# Interface review of a minibinder against an ABM domain-containing protein

The target was an ABM domain-containing protein, with the sequence: MKKIVFPLLLGLILMAGCTHKTQTGQDDTIVIKSDMEDERTGDELKIVAIMTIKPEAIKEILPIFQTLVQGSQEEDGCISYNLHQDISDSTKFVMLEEWKSQAAIDYHNNTEHFKTFKEASKGMIERSEVSILKLVY

The starting binder was: QKEQLKRKLMVLLQQKEINKKRREKMQQRMQQAGGSEQQQLQQAYNSLYEDDEELDKQIEEVRRQLAQ

The predicted pose of the binder on its target:
């Protein structure tokens, strides 16, 4: 009796697609390509945005960041967008982002939630550094 | 103070717009979904509705404070 080795992590998005394996003495694991896999193009970019927040502004900027994160996560071109705080320096925050393309980043920079963040956070950020990264390995 | 209230209002209004877009997407997806996915989407939709009611209360309070 053959066992289907099916990764448990495949939810609705993973491996969904066409299944019509019939067959032979050793079943292949049925890999159902999802529409989500076909959306990867190799154009994807990651952003690391490092920000030092003035200590007195941390309490006020957190809900401002939350609105930015929620709006950015709704963008079609956004793969992921999450704010992180350094475990050793409470003033240091890092936005870790992944975008489908440069065009997605350009769109993001012109959204109302990004403009709201820039205006509402004015004077609260001491330093920032942004790196836009492509996959190497 | 008045500048902090203006910033808070700006952010609250943007949150409300974001939540509106989320509810619209969830509603469209619920029309296409069935079974357990539909139930999960309904629960998420209800949570956003409760958040929206809270946002309305906060917006009204901030506007009241700004108007004196």
């Amino acid at each position: 009796m053959k066992k289907i080795v099916f990764p448990l992590l495949l939810g609705l998005i993973l491996m969904a697609g066409c299944t019509h394996k019939t067959q032979t003495g050793q079943d292949d694991t049925i890999v159902i390509k999802s529409d989500m896999e076909d959306e990867r193009t190799g154009d994807e970019l990651k952003i690391v945005a490092i920000m030092t927040i003035k200590p007195e502004a941390i309490k006020e900027i957190l809900p401002i960041f939350q609105t930015l994160v929620q709006g950015s996560q709704e963008e079609d071109g956004c793969i992921s967008y999450n704010l992180h705080q350094d475990i050793s320096d409470s003033t240091k925050f890092v936005m870790l982002e992944e975008w489908k393309s440069q065009a997605a980043i350009d769109y993001h920079n012109n959204t109302e939630h990004f403009k709201t963040f820039k205006e509402a956070s004015k004077g609260m950020i001491e330093r920032s550094e942004v790196s836009i990264l492509k996959l190497v390995y | 103070q008045k500048e902090q209230l203006k910033r808070k209002l700006m952010v609250l209004l943007q949150q409300k717009e974001i939540n509106k877009k989320r509810r619209e997407k969830m509603q469209q997806r619920m029309q296409q979904a069935g079974g357990s996915e539909q139930q999960q989407l309904q629960q998420a939709y209800n949570s956003l509705y409760e958040d929206d009611e809270e946002l309305d209360k906060q917006i009204e309070e901030v506007r009241r404070q700004l108007a004196q």

All structures and changes in binding described here were computed, and none was measured.

## The middle of binder helix 1

The first mutant, I18V+L48I, raised predicted affinity over the starting design. Binder I18 had rested against target T67 and G71; in a shifted pose, V18 met Q70 and G71. Glycine lets a neighboring helix approach closely, which may suit the shorter valine. Binder M10 moved from target T116 to A120, and binder V11 left T67. Binder R22 traded its salt bridge with target E74 for a hydrogen bond to Q70, while binder K25 settled against E74. Position 48, on helix 2, made no lasting contact, though its contribution was not isolated. This mutant became the running best.

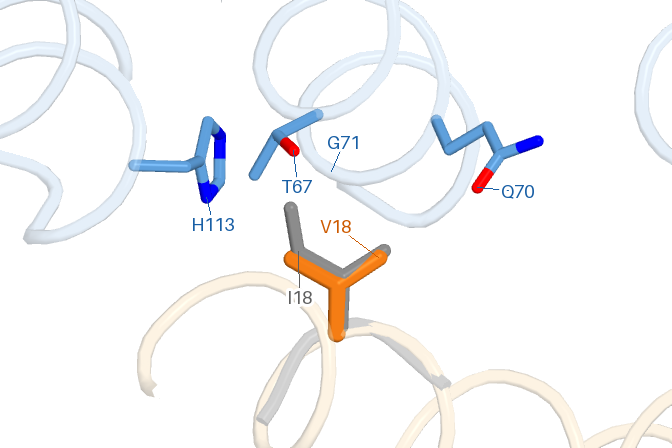
I18V is shown with the old side chain in gray, the new one in orange, and target T67, Q70, G71 and H113 in blue. Each close-up shows one of several predicted models, with close polar atoms joined by dashes; the text follows the consensus of the predictions, so the two can differ.

With V11S+R29M+E37Q, predicted affinity fell sharply, and the mutant was dropped. Binder V11 had touched target I64, whereas R29 had no stable contact and E37 only grazed target T19. The mutant could not be placed reliably, so its contacts were unknown. Putting a polar serine opposite an isoleucine was a plausible cause.

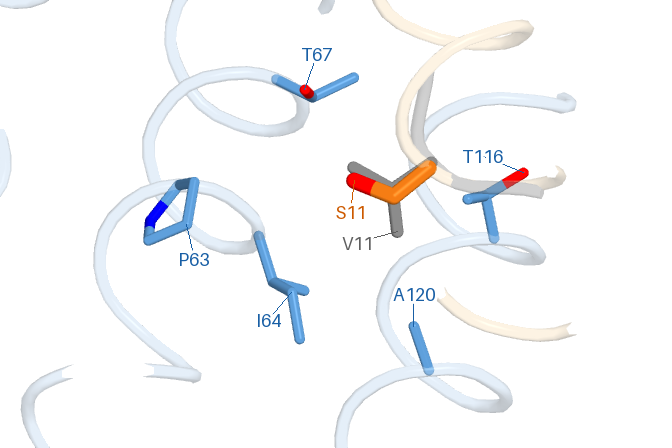
V11S is overlaid on the earlier pose, near target I64, T67 and A120.

Q15M+D51M+E54D brought a large fall in predicted affinity and was discarded. Binder Q15 had hydrogen-bonded to target T67 and Q70, while positions 51 and 54 had no steady partners. No dependable pose emerged, but methionine lacks the amide of glutamine and probably could not replace those bonds.

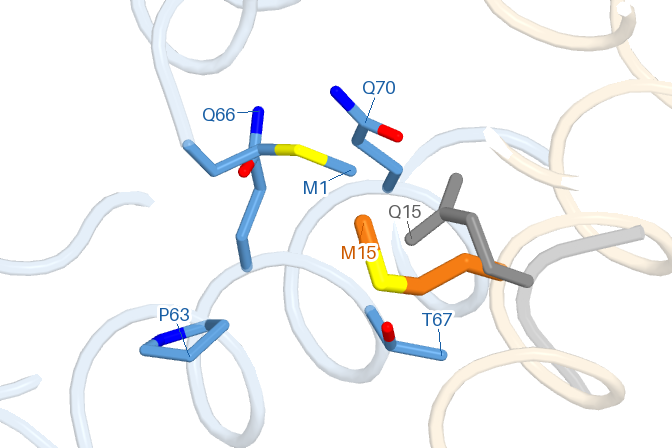
Q15M is overlaid on the earlier pose, beside target Q66, T67 and Q70.

For V11P+L41E+E54D, predicted affinity fell far below the running best, which was kept. The binder shifted, and P11 touched target A120 where V11 had touched I64. Neither helix 2 position engaged the target before or after. Proline cannot donate a backbone hydrogen bond, so it may have distorted helix 1 as well.

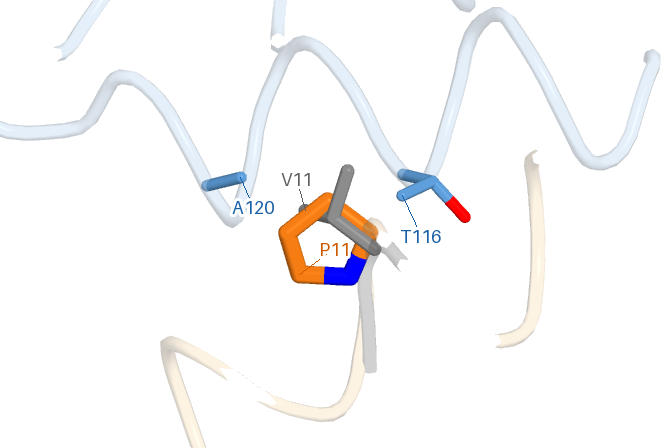
V11P appears in the new pose with target T116 and A120.

## The flanks at target E74 and T116

Predicted affinity fell steeply with M10N+R22D, which was set aside. Binder M10 had lain against target E119 and A120, and binder R22 had hydrogen-bonded to Q70 while leaning on Q70 and E74. The new arrangement was uncertain. Aspartate could have been repelled by E74, and asparagine offered less nonpolar surface than methionine, so either replacement might have been responsible.

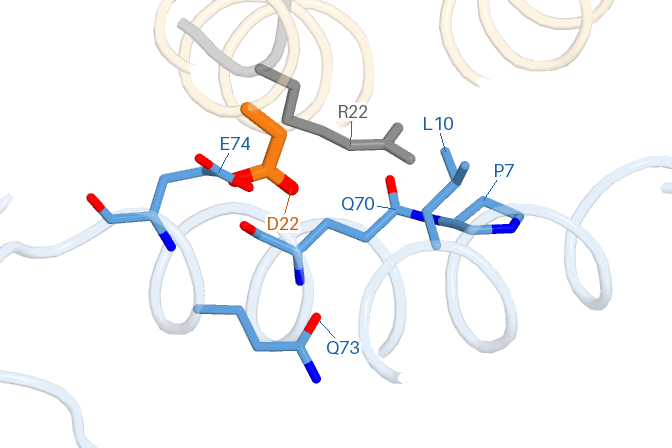
R22D is overlaid on the earlier pose, near target Q70, Q73 and E74.

R22H+E54Q lowered predicted affinity and was not retained. Binder H22 touched and hydrogen-bonded to target E74 but lacked the arginine's contacts with Q70. As the pose moved, binder K25 lost its close fit against E74 and binder Q4 reached target E60. Position 54 stayed out of contact. The reach of arginine, spanning Q70 and E74, may have mattered more than a hydrogen bond as such.

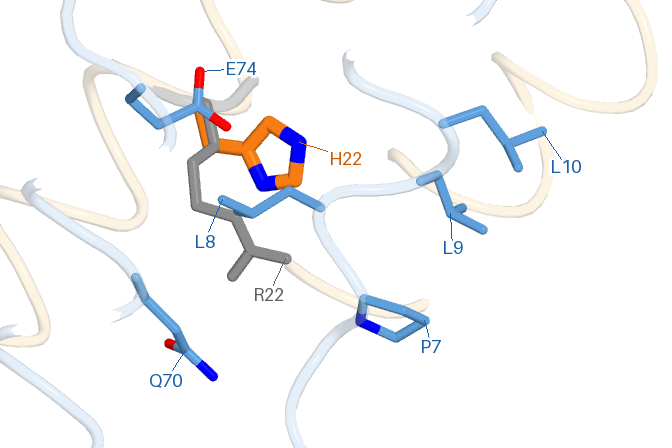
R22H is shown with nearby target residues, including Q70 and E74.

M10L+Q14T+L41A raised predicted affinity and became the running best. Binder Q14 had contacted target T67, E112, H113 and T116; T14 gave up E112, kept the others and added a hydrogen bond to T116. Binder L10 lay against target T116 and E119, where methionine had met E119 and A120. In the adjusted pose, binder R7 gained a salt bridge with target E119. Position 41 had no regular partner either way. The more compact side chains may have seated the helix better around T116, but no replacement could be credited alone.

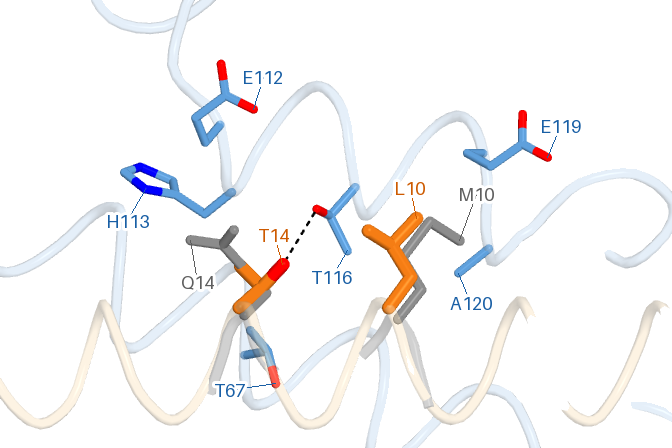
Q14T and M10L are shown with target T67, E112, H113, T116, E119 and A120.

## Around target T67 and Q70

With V11L+Q15L+K25R, predicted affinity fell far below the new running best, and the mutant was dropped. Binder V11 had contacted target I64, Q15 had bonded to T67 and Q70, and K25 had formed a salt bridge with E74. The mutant's placement was unresolved. V11L and K25R preserved the general chemistry, making the loss of the Q15 amide the likeliest suspect, although added bulk could also have interfered.

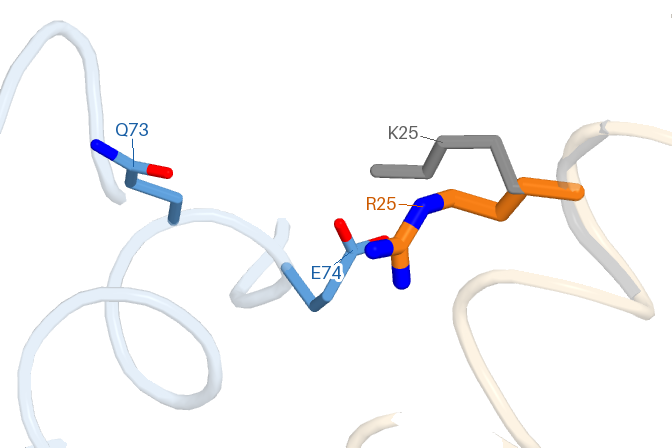
K25R is overlaid on the earlier pose, next to target Q73 and E74.

Q15Y+V18S caused a large fall in predicted affinity and was rejected. Binder Y15 hydrogen-bonded to target Q66 and Q70 and still touched T67, but without glutamine's hydrogen bond to it. Binder S18 bonded to Q70 in place of valine's snug contact with Q70 and G71. The pose shifted: binder V11 reached T67, N19 bonded to Q70, and R22 formed a salt bridge with E74, against which K25 no longer rested. The added polar contacts apparently did not make up for what was lost, perhaps because polar groups must shed water to enter an interface.

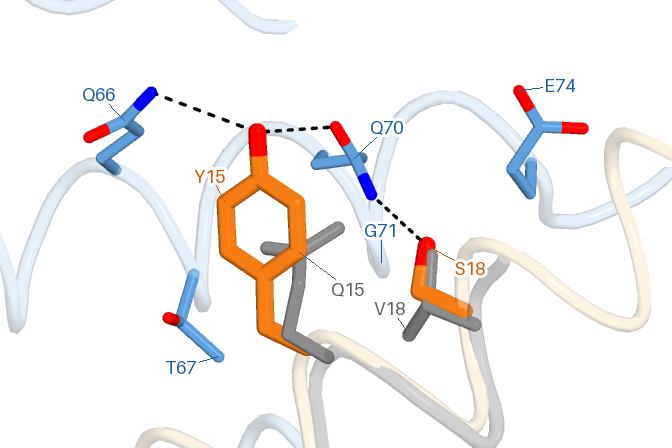
Q15Y and V18S appear in the new pose with target Q66, T67, Q70, G71 and E74.

## The charged rim

E17K+K20A+S47A left predicted affinity about level, so the running best stood. Binder E17 had lacked a steady partner, whereas K17 lay against target E112 and formed a salt bridge with it. Positions 20 and 47 remained unengaged. The pose also moved, bringing binder R7 near the like charge of target K122. That repulsion may have offset the gain, or an exposed salt bridge may simply have been worth little.

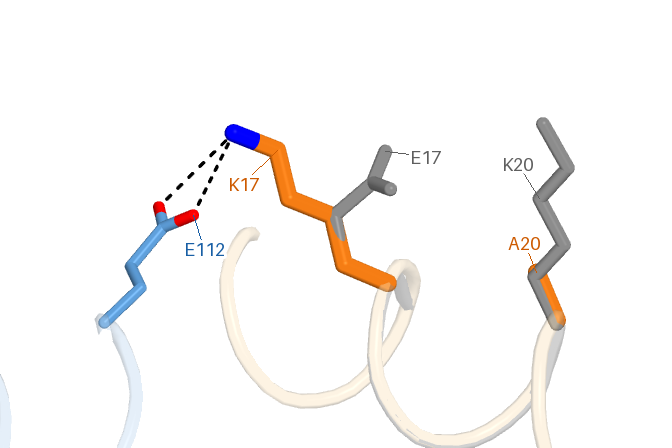
E17K and K20A appear in the new pose with target E112.

Under L10K+K25L, predicted affinity fell a long way, and neither replacement was kept. Binder L10 had covered target T116 and E119, and binder K25 had paired with E74. No trustworthy complex was obtained. Leucine could not have preserved the salt bridge, and a charge at position 10 may have been poorly accommodated despite the nearby E119.

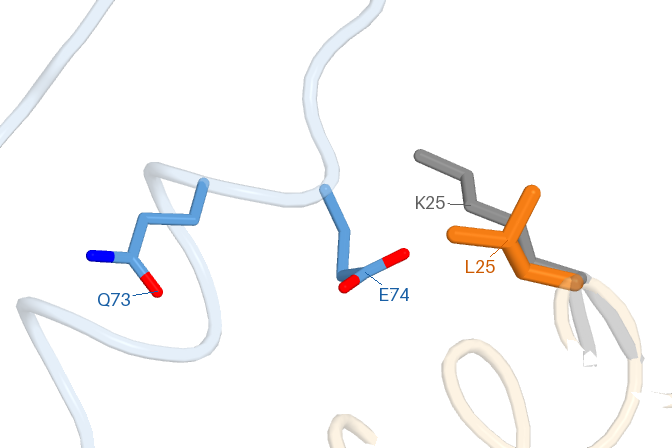
K25L is overlaid on the earlier pose, beside target Q73 and E74.

## Along the target helix from I64 to E74

V11I+R22S sharply lowered predicted affinity and was discarded. Binder I11 kept valine's contact with target I64 and added A120. Binder S22 hydrogen-bonded to target E74 but lost the arginine's hold on Q70. With the shift in pose, binder R7 met target M124 and lost its salt bridge to E119. As with histidine, a shorter residue at 22 seemed a poor substitute, although the larger isoleucine could also have displaced the helix.

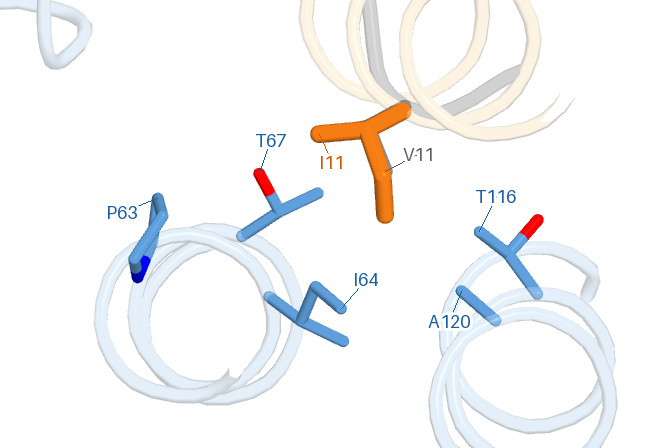
V11I appears in the new pose with target I64, T67 and A120.

A large fall in predicted affinity followed Q15L+E17A, leaving the running best in place. Binder L15 only brushed target T67 and Q70, to which glutamine had hydrogen-bonded. The binder moved, separating its R22 from target Q70 and breaking the salt bridge between its R7 and target E119. Since neither E17 nor A17 held a steady contact, this was the clearest suggestion that Q15 helped position the whole helix.

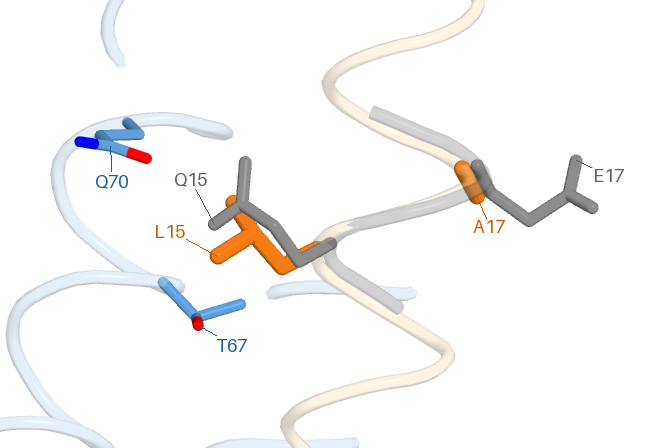
Q15L and E17A appear in the new pose with target T67 and Q70.

For R7Q+V18K, predicted affinity fell heavily, and the mutant was set aside. Binder R7 had paired with target E119 and lain along A120 and K122, while binder V18 had sat against Q70 and G71. The modelled complex was too uncertain to interpret. Glutamine removed the charge needed for the salt bridge, and lysine was probably too long and polar for the space over G71.

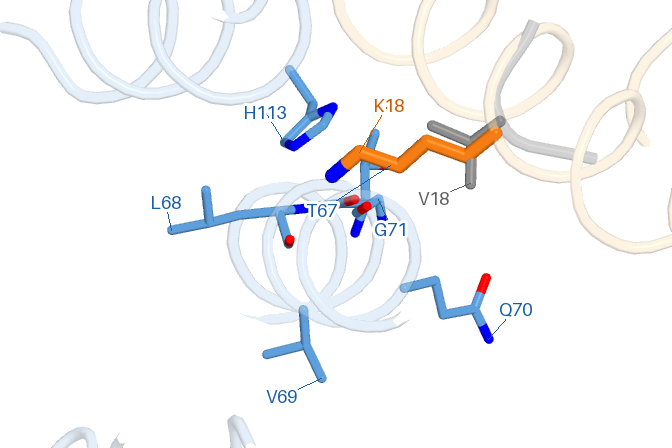
V18K is overlaid on the earlier pose, near target T67, Q70, G71 and H113.

V11A+V18L+K25S sent predicted affinity far down and was not carried forward. Binder V11 had met target I64, V18 had met Q70 and G71, and K25 had paired with E74. Without a reliable pose, the cause remained open: alanine may have left a gap, leucine may have crowded G71, and serine could not form a salt bridge.

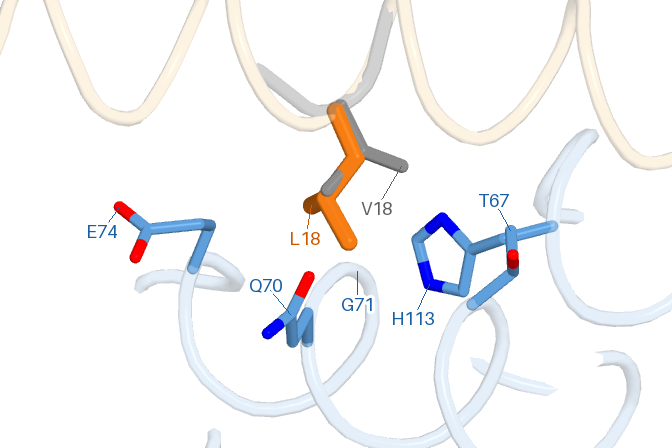
V18L is overlaid on the earlier pose, among target T67, Q70, G71 and E74.

With Q15Y+K25P, predicted affinity fell greatly, and the running best was unchanged. Binder Q15 had supplied hydrogen bonds to target T67 and Q70, and binder K25 the salt bridge to E74. No convincing binding geometry was found. Tyrosine had already failed to reproduce the T67 bond in another mutant, while proline removed the charge and may have bent the helix.

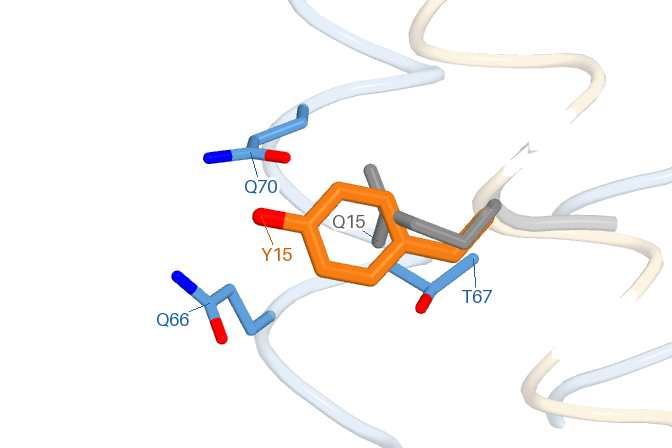
Q15Y is overlaid on the earlier pose, beside target Q66, T67 and Q70.

## The whole interface

The best design overall carried M10L+Q14T+I18V+L41A+L48I. Its predicted affinity had risen far above that of the start, and its interface was modelled with confidence.

Its sequence was: QKEQLKRKLLVLLTQKEVNKKRREKMQQRMQQAGGSEQQQAQQAYNSIYEDDEELDKQIEEVRRQLAQ

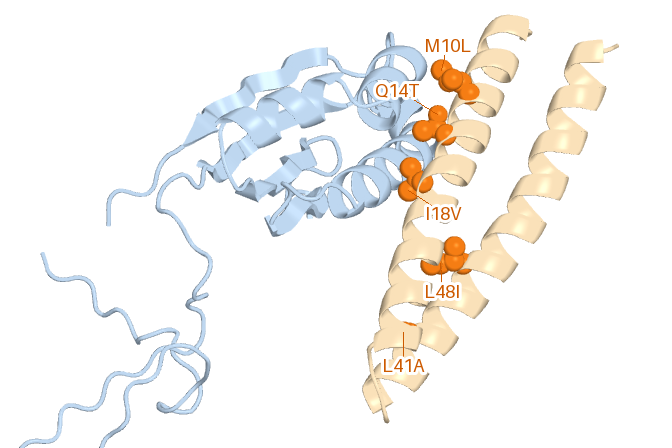
The final complex is shown with the target in pale blue, the binder in pale orange, and side chains that differ from the start as orange spheres.

The predictions favored one face of binder helix 1, with compact side chains at its center: leucine at 10 against target T116 and E119, valine at 11 against I64, threonine at 14 hydrogen-bonded to T116, and valine at 18 over Q70 and G71. Around these they favored longer polar residues: glutamine at 15 bonded to target T67 and Q70, arginine at 22 spanning Q70 and E74, and positive charges at 7 and 25 paired with E119 and E74, respectively. Helix 2 made no steady contact in the final complex.

The disfavored mutants put hydrophobic or aromatic residues at 15, shorter ones at 22, polar ones at 10 or 18, leucine at 18, proline in helix 1, or any tested substitute at 7, 11 or 25. Extra hydrogen bonds or salt bridges did not by themselves ensure higher predicted affinity. Because every mutant combined replacements, these preferences for single positions remained inferences.